The target is an XRE family transcriptional regulator from Alphaproteobacteria, possibly just one domain of it.

Target sequence: MINANTIRLRACRKRCGLDQAELAELLGCNFHSLSRCERGLFLPNSEILLTYEIVFDIPASKLLPDTTARLRRITYRKAERLLKRCHASEGRSTSVKVEFLEKLCQRLEQPSS

Starting minibinder: SPLFTIEELSAAAIEAFRRRLRERGLRSAPPEEFRAFGREVLADDLAAFEREFERLRRSGELARQLRVQ

Modelled complex:
């Protein structure tokens, strides 16, 4: 529930000196939605998350590092499966597709910066 | 420069920990309970968190912050 995501969302609010009601107004959401996000009950929806990026100039991947790490791992496994299927097709896959999947796997094997 | 300072992250972790204490009806907690919590939620910044935890513990500031009304 409380994790690296929620700590960062809370730190952003404390940094600017706004209470939850004031920040909710700025983000375009209601107080209860912001309170639940800071408590780790659910993630900000896409519009709220983009508005966090606009207001604080912090990428979503740095605001939600636990979610980002989980999604990177899941995406890596999916990319590997797709690449494995390309190799099983014995030359029927396009070079653009294979190159993209190989580069994606390489990028996701490295720690995110 | 870092997008977040360890002071900011630690302060937010203390606030979250204090909220957890209030929800449980507790007035305080030993520093080691907070340390375990902080090591979990700030795992990406572990070395910095441990230094900040020790700084706060030595000054007596942490003991004051781990009491709730």
């Amino acid at each position: 529930m409380i994790n690296a995501n929620t700590i960062r969302l809370r730190a952003c609010r404390k940094r600017c000196g706004l209470d939850q009601a004031e920040l909710a107004e700025l983000l375009g959401c209601n107080f209860h939605s912001l309170s639940r996000c800071e408590r780790g009950l659910f993630l900000p929806n896409s519009e709220i998350l983009l508005t966090y990026e606009i207001v604080f100039d912090i990428p979503a991947s740095k605001l939600l590092p636990d979610t980002t790490a989980r999604l990177r791992r899941i995406t890596y496994r999916k990319a590997e499966r797709l690449l494995k299927r390309c190799h099983a097709s014995e030359g029927r896959s396009t070079s653009v597709k294979v190159e993209f999947l190989e580069k994606l796997c390489q990028r996701l094997e490295q720690p995110s910066s | 420069s870092p997008l977040f300072t360890i002071e900011e992250l630690s302060a937010a972790a203390i606030e979250a920990f204090r909220r957890r204490l209030r929800e449980r009806g507790l007035r305080s907690a030993p520093p080691e309970e907070f340390r375990a919590f902080g090591r979990e939620v700030l795992a990406d910044d572990l070395a910095a968190f441990e230094r900040e935890f020790e700084r706060l513990r030595r000054s007596g500031e942490l003991a004051r912050q781990l009491r709730v009304q």

All structures and effects on binding described here are computer predictions, not laboratory measurements.

## Variant 1: A12D

How would you describe the impact of A12D on binding?

Prediction: Negative, most likely. In the starting design, the first parent, binder Ala12 nestles against target Ile7, Arg10 and Ala11. With aspartate, no reliable complex emerges, probably because this snug, largely nonpolar spot cannot accommodate a charge.

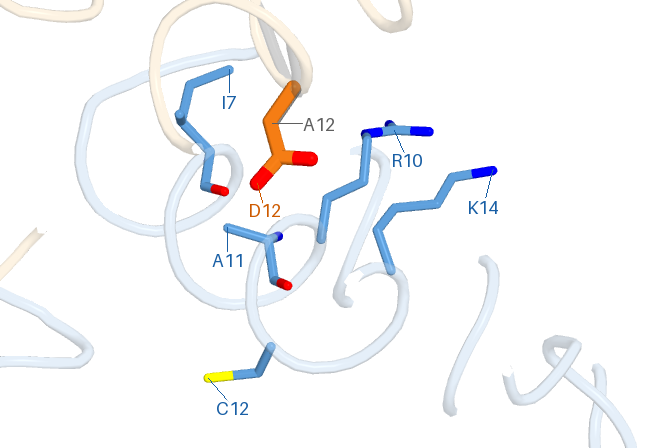
A12D overlaid on the parent's pose near target Ile7, Arg10 and Ala11, with the old side chain gray, the new one orange and target residues blue. Each close-up shows one of several predicted models, with close polar atoms joined by dashes; the discussion ignores those that don't recur across predictions.

## Variant 2: R19E

Is R19E worth ordering: does it bind better or worse than the parent?

Prediction: Far better; modelled binding improves greatly. Binder Arg19 sits uncomfortably near the positive charges of target Arg10 and Arg39. Glutamate apparently turns repulsion into attraction, forming a salt bridge with Arg10, while binder Glu15 gains one with target Arg13. This becomes the parent.

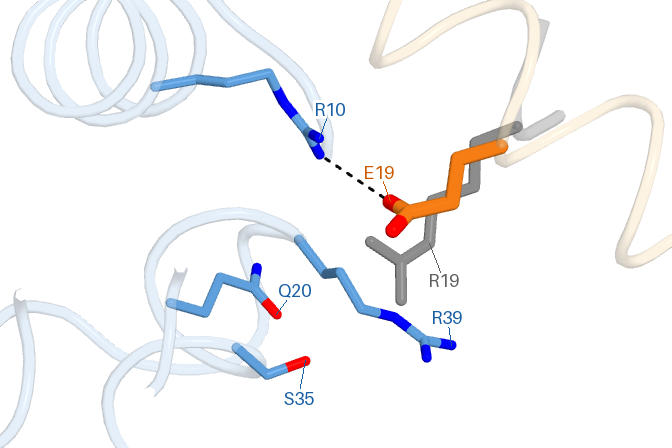
R19E beside target Arg10 and Arg39.

## Variant 3: F4I, A16F, D45I

After F4I, A16F and D45I, does the binder attach better than before?

Prediction: No, it is expected to attach far less well. In the parent, binder Phe4 rests on target Arg8, Ala11, Cys12 and Ile58, binder Ala16 touches target Arg10, and binder Asp45 pairs with target Arg8. The variant finds no convincing placement, and no single replacement can be blamed.

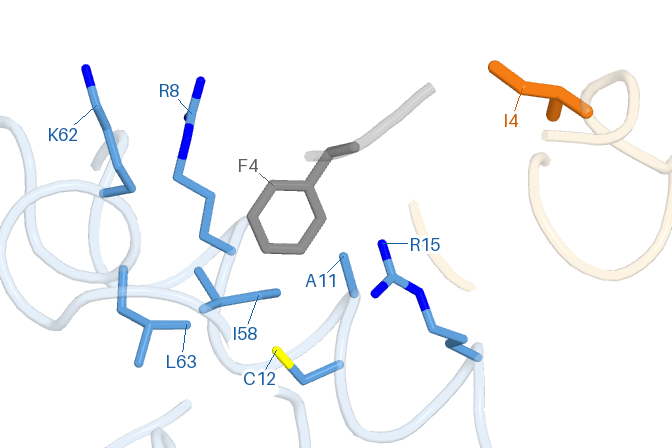
F4I overlaid on the parent's pose near target Arg8, Ala11, Cys12 and Ile58.

## Variant 4: L3P, E8P, D45E

What happens to binding with L3P, E8P and D45E?

Prediction: It likely falls sharply, and the binder's position becomes uncertain. The parent holds target Arg15 through Leu3's backbone and Glu8's charge, and target Arg8 through Asp45. Proline at binder position 8 removes a salt bridge and may distort the first helix, though the other replacements could contribute.

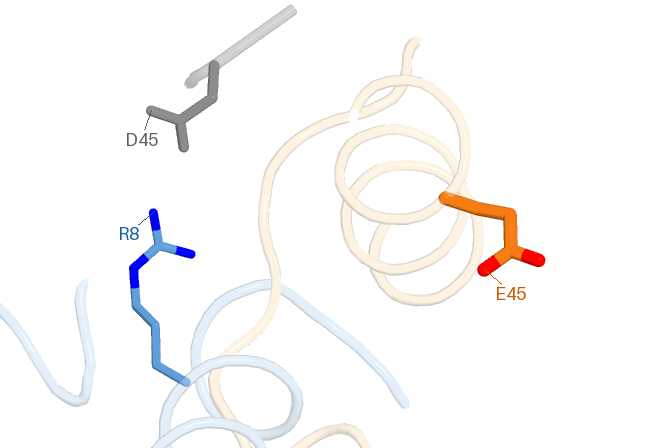
D45E overlaid on the parent's pose beside target Arg8.

## Variant 5: E8D

In the model, does E8D tighten or loosen the complex?

Prediction: It loosens the modelled complex. Binder Glu8 forms a salt bridge with target Arg15, whereas aspartate merely touches it. The charge is the same, so the shorter reach is the likely problem.

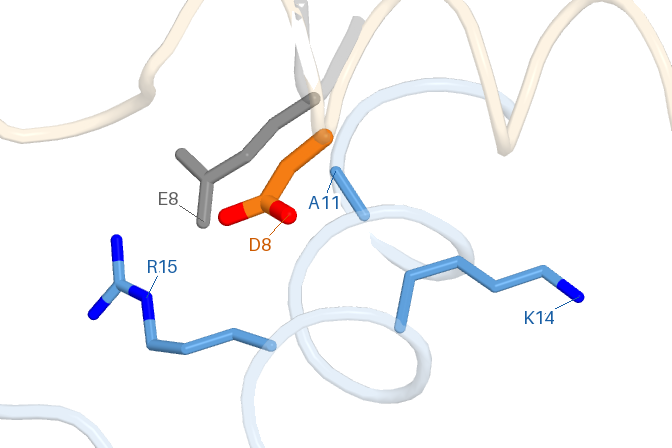
E8D beside target Lys14 and Arg15.

## Variant 6: A12I, E15P, L42M

What is the combined impact of A12I, E15P and L42M?

Prediction: Negative, most likely. Binder Ile12 keeps alanine's contacts and adds target Lys14, while position 42 stays peripheral. Proline gives up binder Glu15's salt bridges to target Arg10, Arg13 and Lys14 and may bend the helix. Binder Asp45 also loses target Arg8, so several causes are possible.

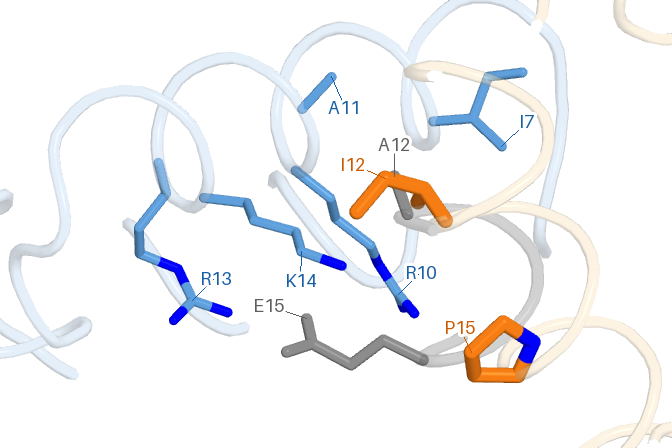
A12I and E15P among target Ile7, Arg10, Ala11, Arg13 and Lys14.

## Variant 7: A16Q, E19Y, F37Y

Would a binder carrying A16Q, E19Y and F37Y bind better or worse?

Prediction: Worse; computed binding drops. Binder Gln16 hydrogen-bonds to target Arg10 and the Arg39 backbone, and binder Tyr19 also bonds to Arg39. However, position 19's salt bridge to target Arg10 and position 37's contact with target Ile2 disappear. These losses may outweigh the new bonds.

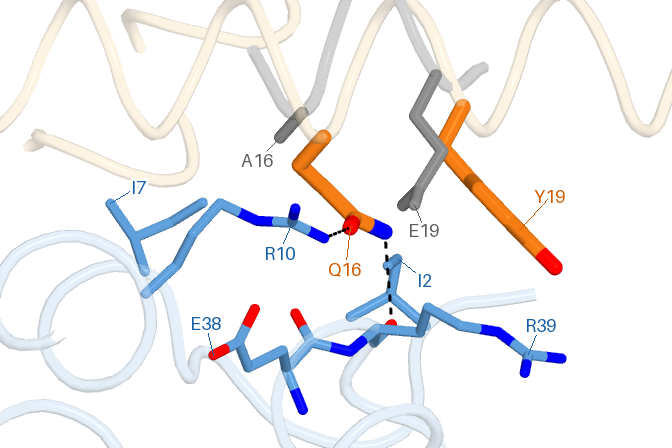
A16Q and E19Y near target Ile7, Arg10 and Arg39.

## Variant 8: E23K

Does E23K make the binder attach more firmly?

Prediction: No, its modelled hold is much weaker. Binder Glu23 forms a salt bridge with target Arg39; lysine finds no lasting partner and is presumably repelled. Binder Leu9 and Glu15, farther back along the helix, lose some packing too.

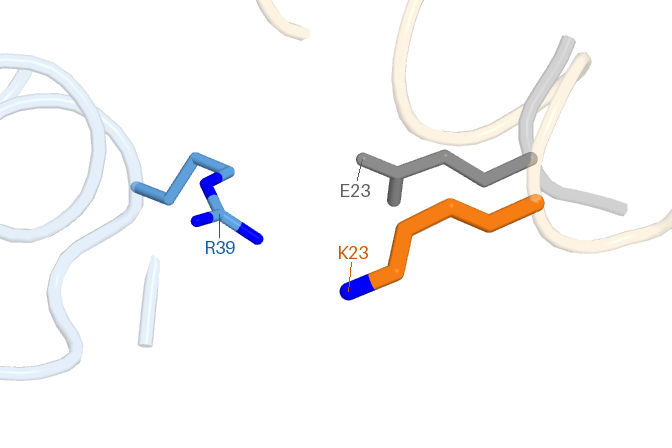
E23K beside target Arg39.

## Variant 9: F4L, E19R, V41S

What becomes of binding with F4L, E19R and V41S?

Prediction: It likely drops steeply, leaving no dependable complex. Binder position 4 loses its aromatic ring, position 19 regains its unfavorable positive charge, and polar serine replaces the valine lying against target Ile2, Asn3 and Ile7. Each could plausibly hurt.

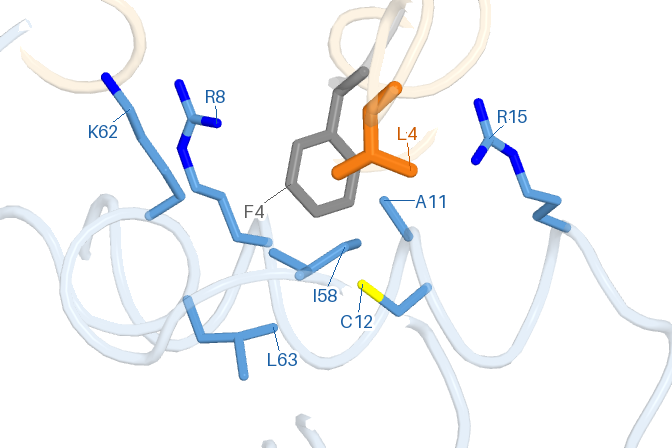
F4L among target Arg8, Ala11, Cys12 and Ile58.

## Variant 10: V41I

Does V41I tighten or loosen the modelled complex?

Prediction: Neither; it is essentially unchanged. At binder position 41, isoleucine touches the same target Ile2, Asn3 and Ile7 as valine, so its extra carbon seems to add little. The parent keeps valine.

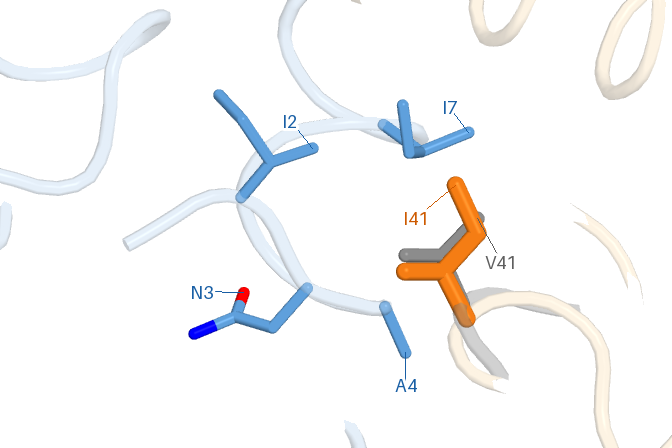
V41I against target Ile2, Asn3 and Ile7.

## Variant 11: A12D

What impact does A12D have now that the parent carries Glu19?

Prediction: Strongly negative, most likely. Binder Ala12's fit against target Ile7, Arg10 and Ala11 again gives way to an unresolved complex. Even with target Arg10 nearby, burying a carboxylate here appears too costly.

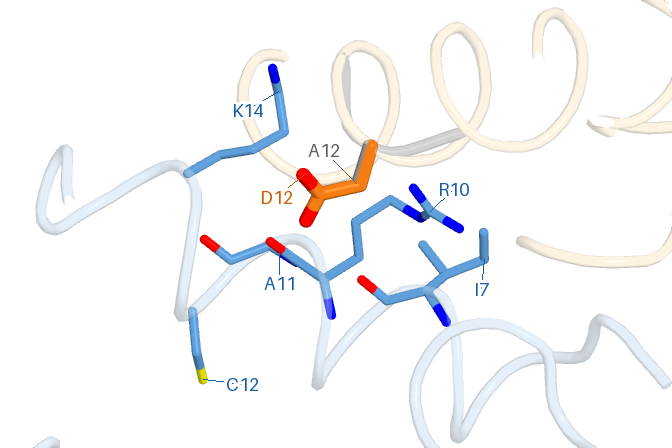
A12D overlaid on the parent's pose near target Ile7, Arg10 and Ala11.

## Variant 12: S10A, E15A, E19Q

Before ordering S10A, E15A and E19Q together, should I expect better or worse binding?

Prediction: Worse; modelled binding declines. Binder position 10 makes no lasting target contact either way. Binder Ala15 only grazes target Arg10 and Lys14, and binder Gln19 offers Arg10 a hydrogen bond instead of a salt bridge. Removing two acids from this basic face probably explains the decline.

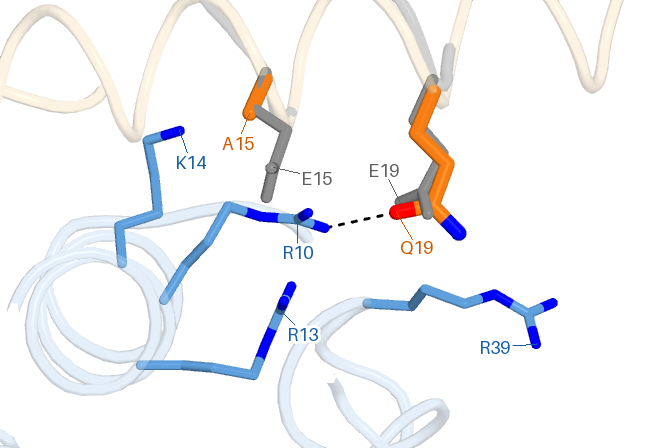
E15A and E19Q facing target Arg10, Arg13, Lys14 and Arg39.

## Variant 13: L3F

After L3F, does the binder attach better?

Prediction: Yes, it is expected to attach better. Binder position 3, in the opening loop, keeps its backbone hydrogen bond to target Arg15 and its contact with Lys62. The ring also reaches target Ile58 and Pro59, probably covering more nonpolar surface. This becomes the parent.

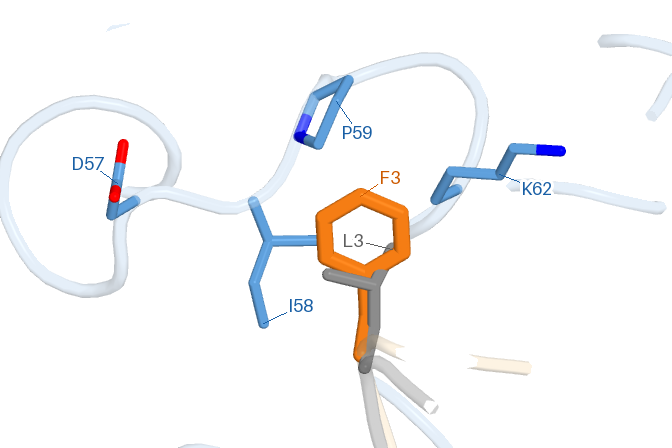
L3F against target Ile58, Pro59 and Lys62.

## Variant 14: A16S

What happens to binding in the A16S variant?

Prediction: It likely stays put. Binder Ala16 leans on target Arg10, and serine hydrogen-bonds to it instead, perhaps only repaying the cost of taking its hydroxyl out of water. The parent keeps alanine.

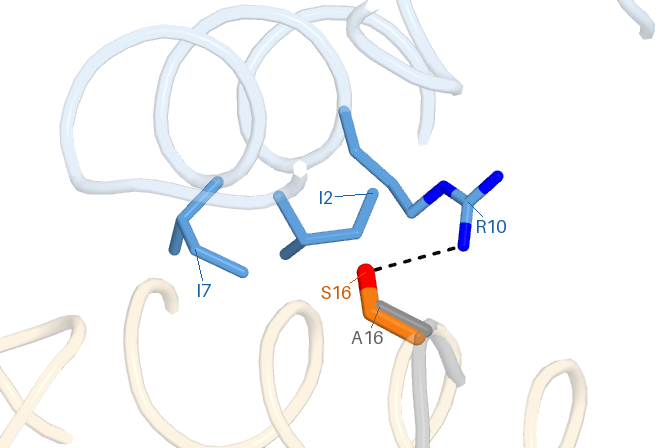
A16S near target Ile2, Ile7 and Arg10.

## Variant 15: E15W

Is the computed complex tighter or looser with E15W?

Prediction: It is computed to be looser. Binder Trp15 lies against target Arg10, Arg13 and Lys14 but cannot form glutamate's salt bridges with them. Bulk seems a poor substitute for negative charge here.

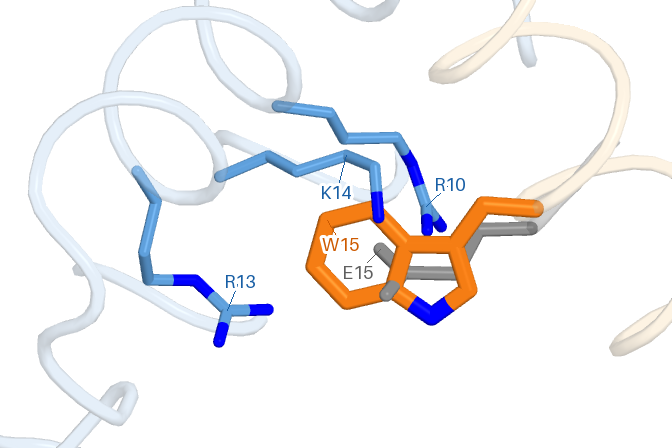
E15W against target Arg10, Arg13 and Lys14.

## Variant 16: A11D

How would you describe the effect of A11D?

Prediction: Negligible, most likely. Binder Ala11 scarcely reaches target Lys14, while aspartate forms a salt bridge with it. That may add little because binder Glu15 already pairs with this lysine. The replacement is not kept.

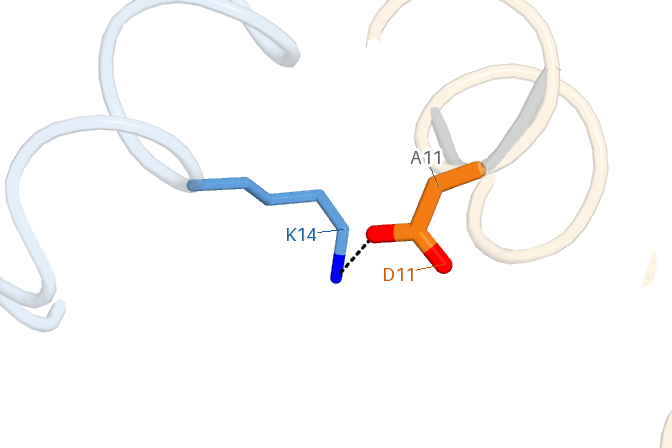
A11D beside target Lys14.

## Variant 17: F4Y, A11W, E15M

If I order F4Y, A11W and E15M together, is binding better or worse?

Prediction: Far worse; modelled binding collapses, with no trustworthy arrangement. Binder Tyr4 brings a hydroxyl toward the site around target Cys12 and Ile58, binder Trp11 adds bulk near target Lys14, and binder Met15 cannot form salt bridges. Their separate effects are unknown.

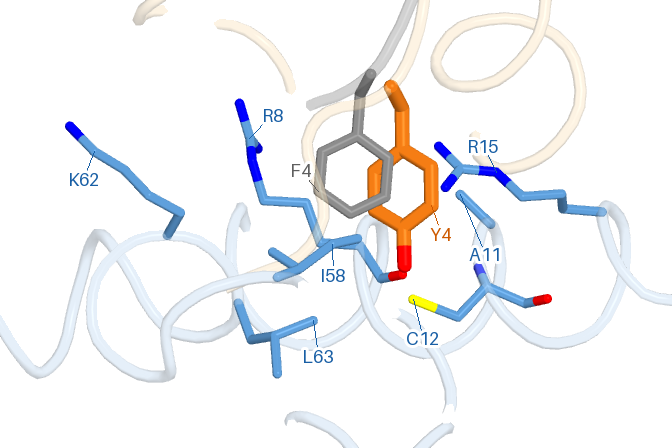
F4Y overlaid on the parent's pose near target Arg8, Ala11, Cys12 and Ile58.

## Variant 18: E15D, A16S, F37L

With E15D, A16S and F37L, does the binder attach better than before?

Prediction: Yes, it attaches better in the model. Binder Asp15 keeps only the salt bridge to target Lys14 but no longer sits close to negatively charged target Glu38. Binder Ser16 hydrogen-bonds to target Arg10, and binder Ser16, Leu37 and Arg20 all touch target Ile2. A16S alone made little difference, and the source of the gain is unresolved. All three replacements enter the parent.

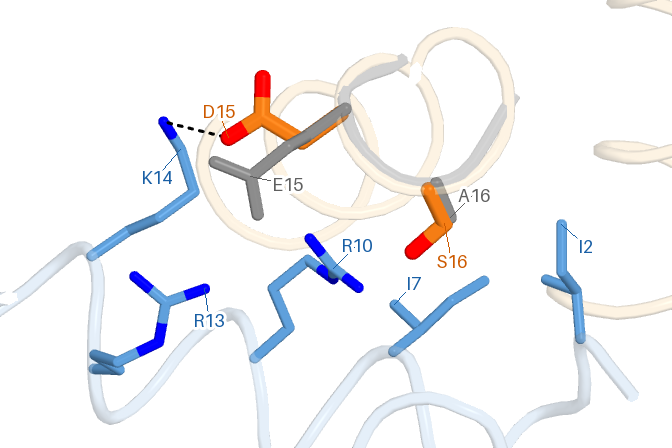
E15D and A16S near target Ile2, Arg10 and Lys14.

## Variant 19: E8D

What happens to binding when this parent receives E8D?

Prediction: It likely goes down a long way. Binder Glu8's salt bridge to target Arg15 vanishes, aspartate holds no steady contact, and the binder shifts on the target. Side-chain length again seems to matter. The parent stays.

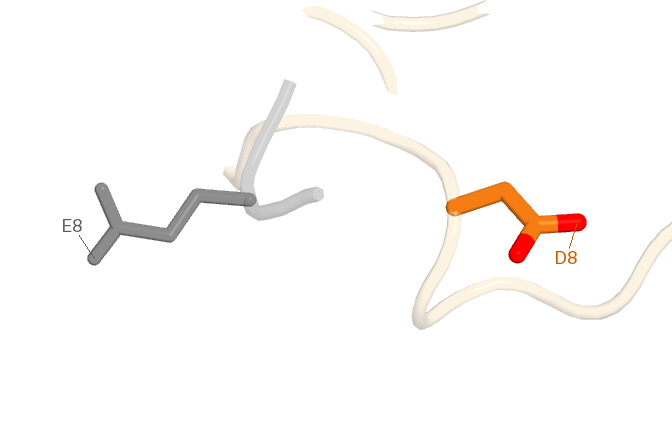
E8D with the parent laid onto the new pose, where no target residue is close enough to draw.

## What the target wants

The best design is variant 18, carrying L3F, E15D, A16S, R19E and F37L. It has a confidently modelled interface and is predicted to bind far better than the start.

Final sequence: SPFFTIEELSAAAIDSFRERLRERGLRSAPPEEFRALGREVLADDLAAFEREFERLRRSGELARQLRVQ

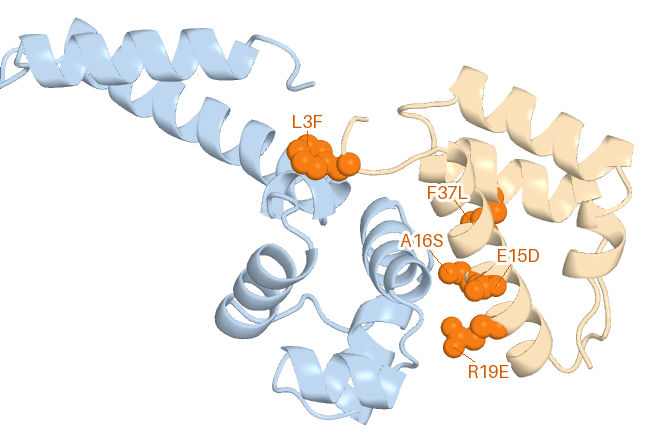
The final complex, with the target pale blue, the binder pale orange and side chains that differ from the start as orange spheres.

The predictions favor acids along the binder's first helix, facing the target's basic residues: Glu8 for target Arg15, Asp15 or Glu15 for Lys14, Glu19 for Arg10, and Glu23 for Arg39.

They also favor nonpolar packing. Binder Phe3 covers target Ile58 and Pro59, and binder Phe4 sits by target Ala11 and Cys12, although Phe4 was only replaced alongside other residues. Binder Leu9 and the small Ala12 meet target Ile7, and binder Leu37 meets target Ile2. Binder position 16 accepts alanine or serine, and position 41 valine or isoleucine.

The predictions argue against positive charge at binder positions 19 and 23, aspartate at 8 or 12, and loss of the acid at 15. Prolines in the first helix also look risky, though they appeared only in combinations.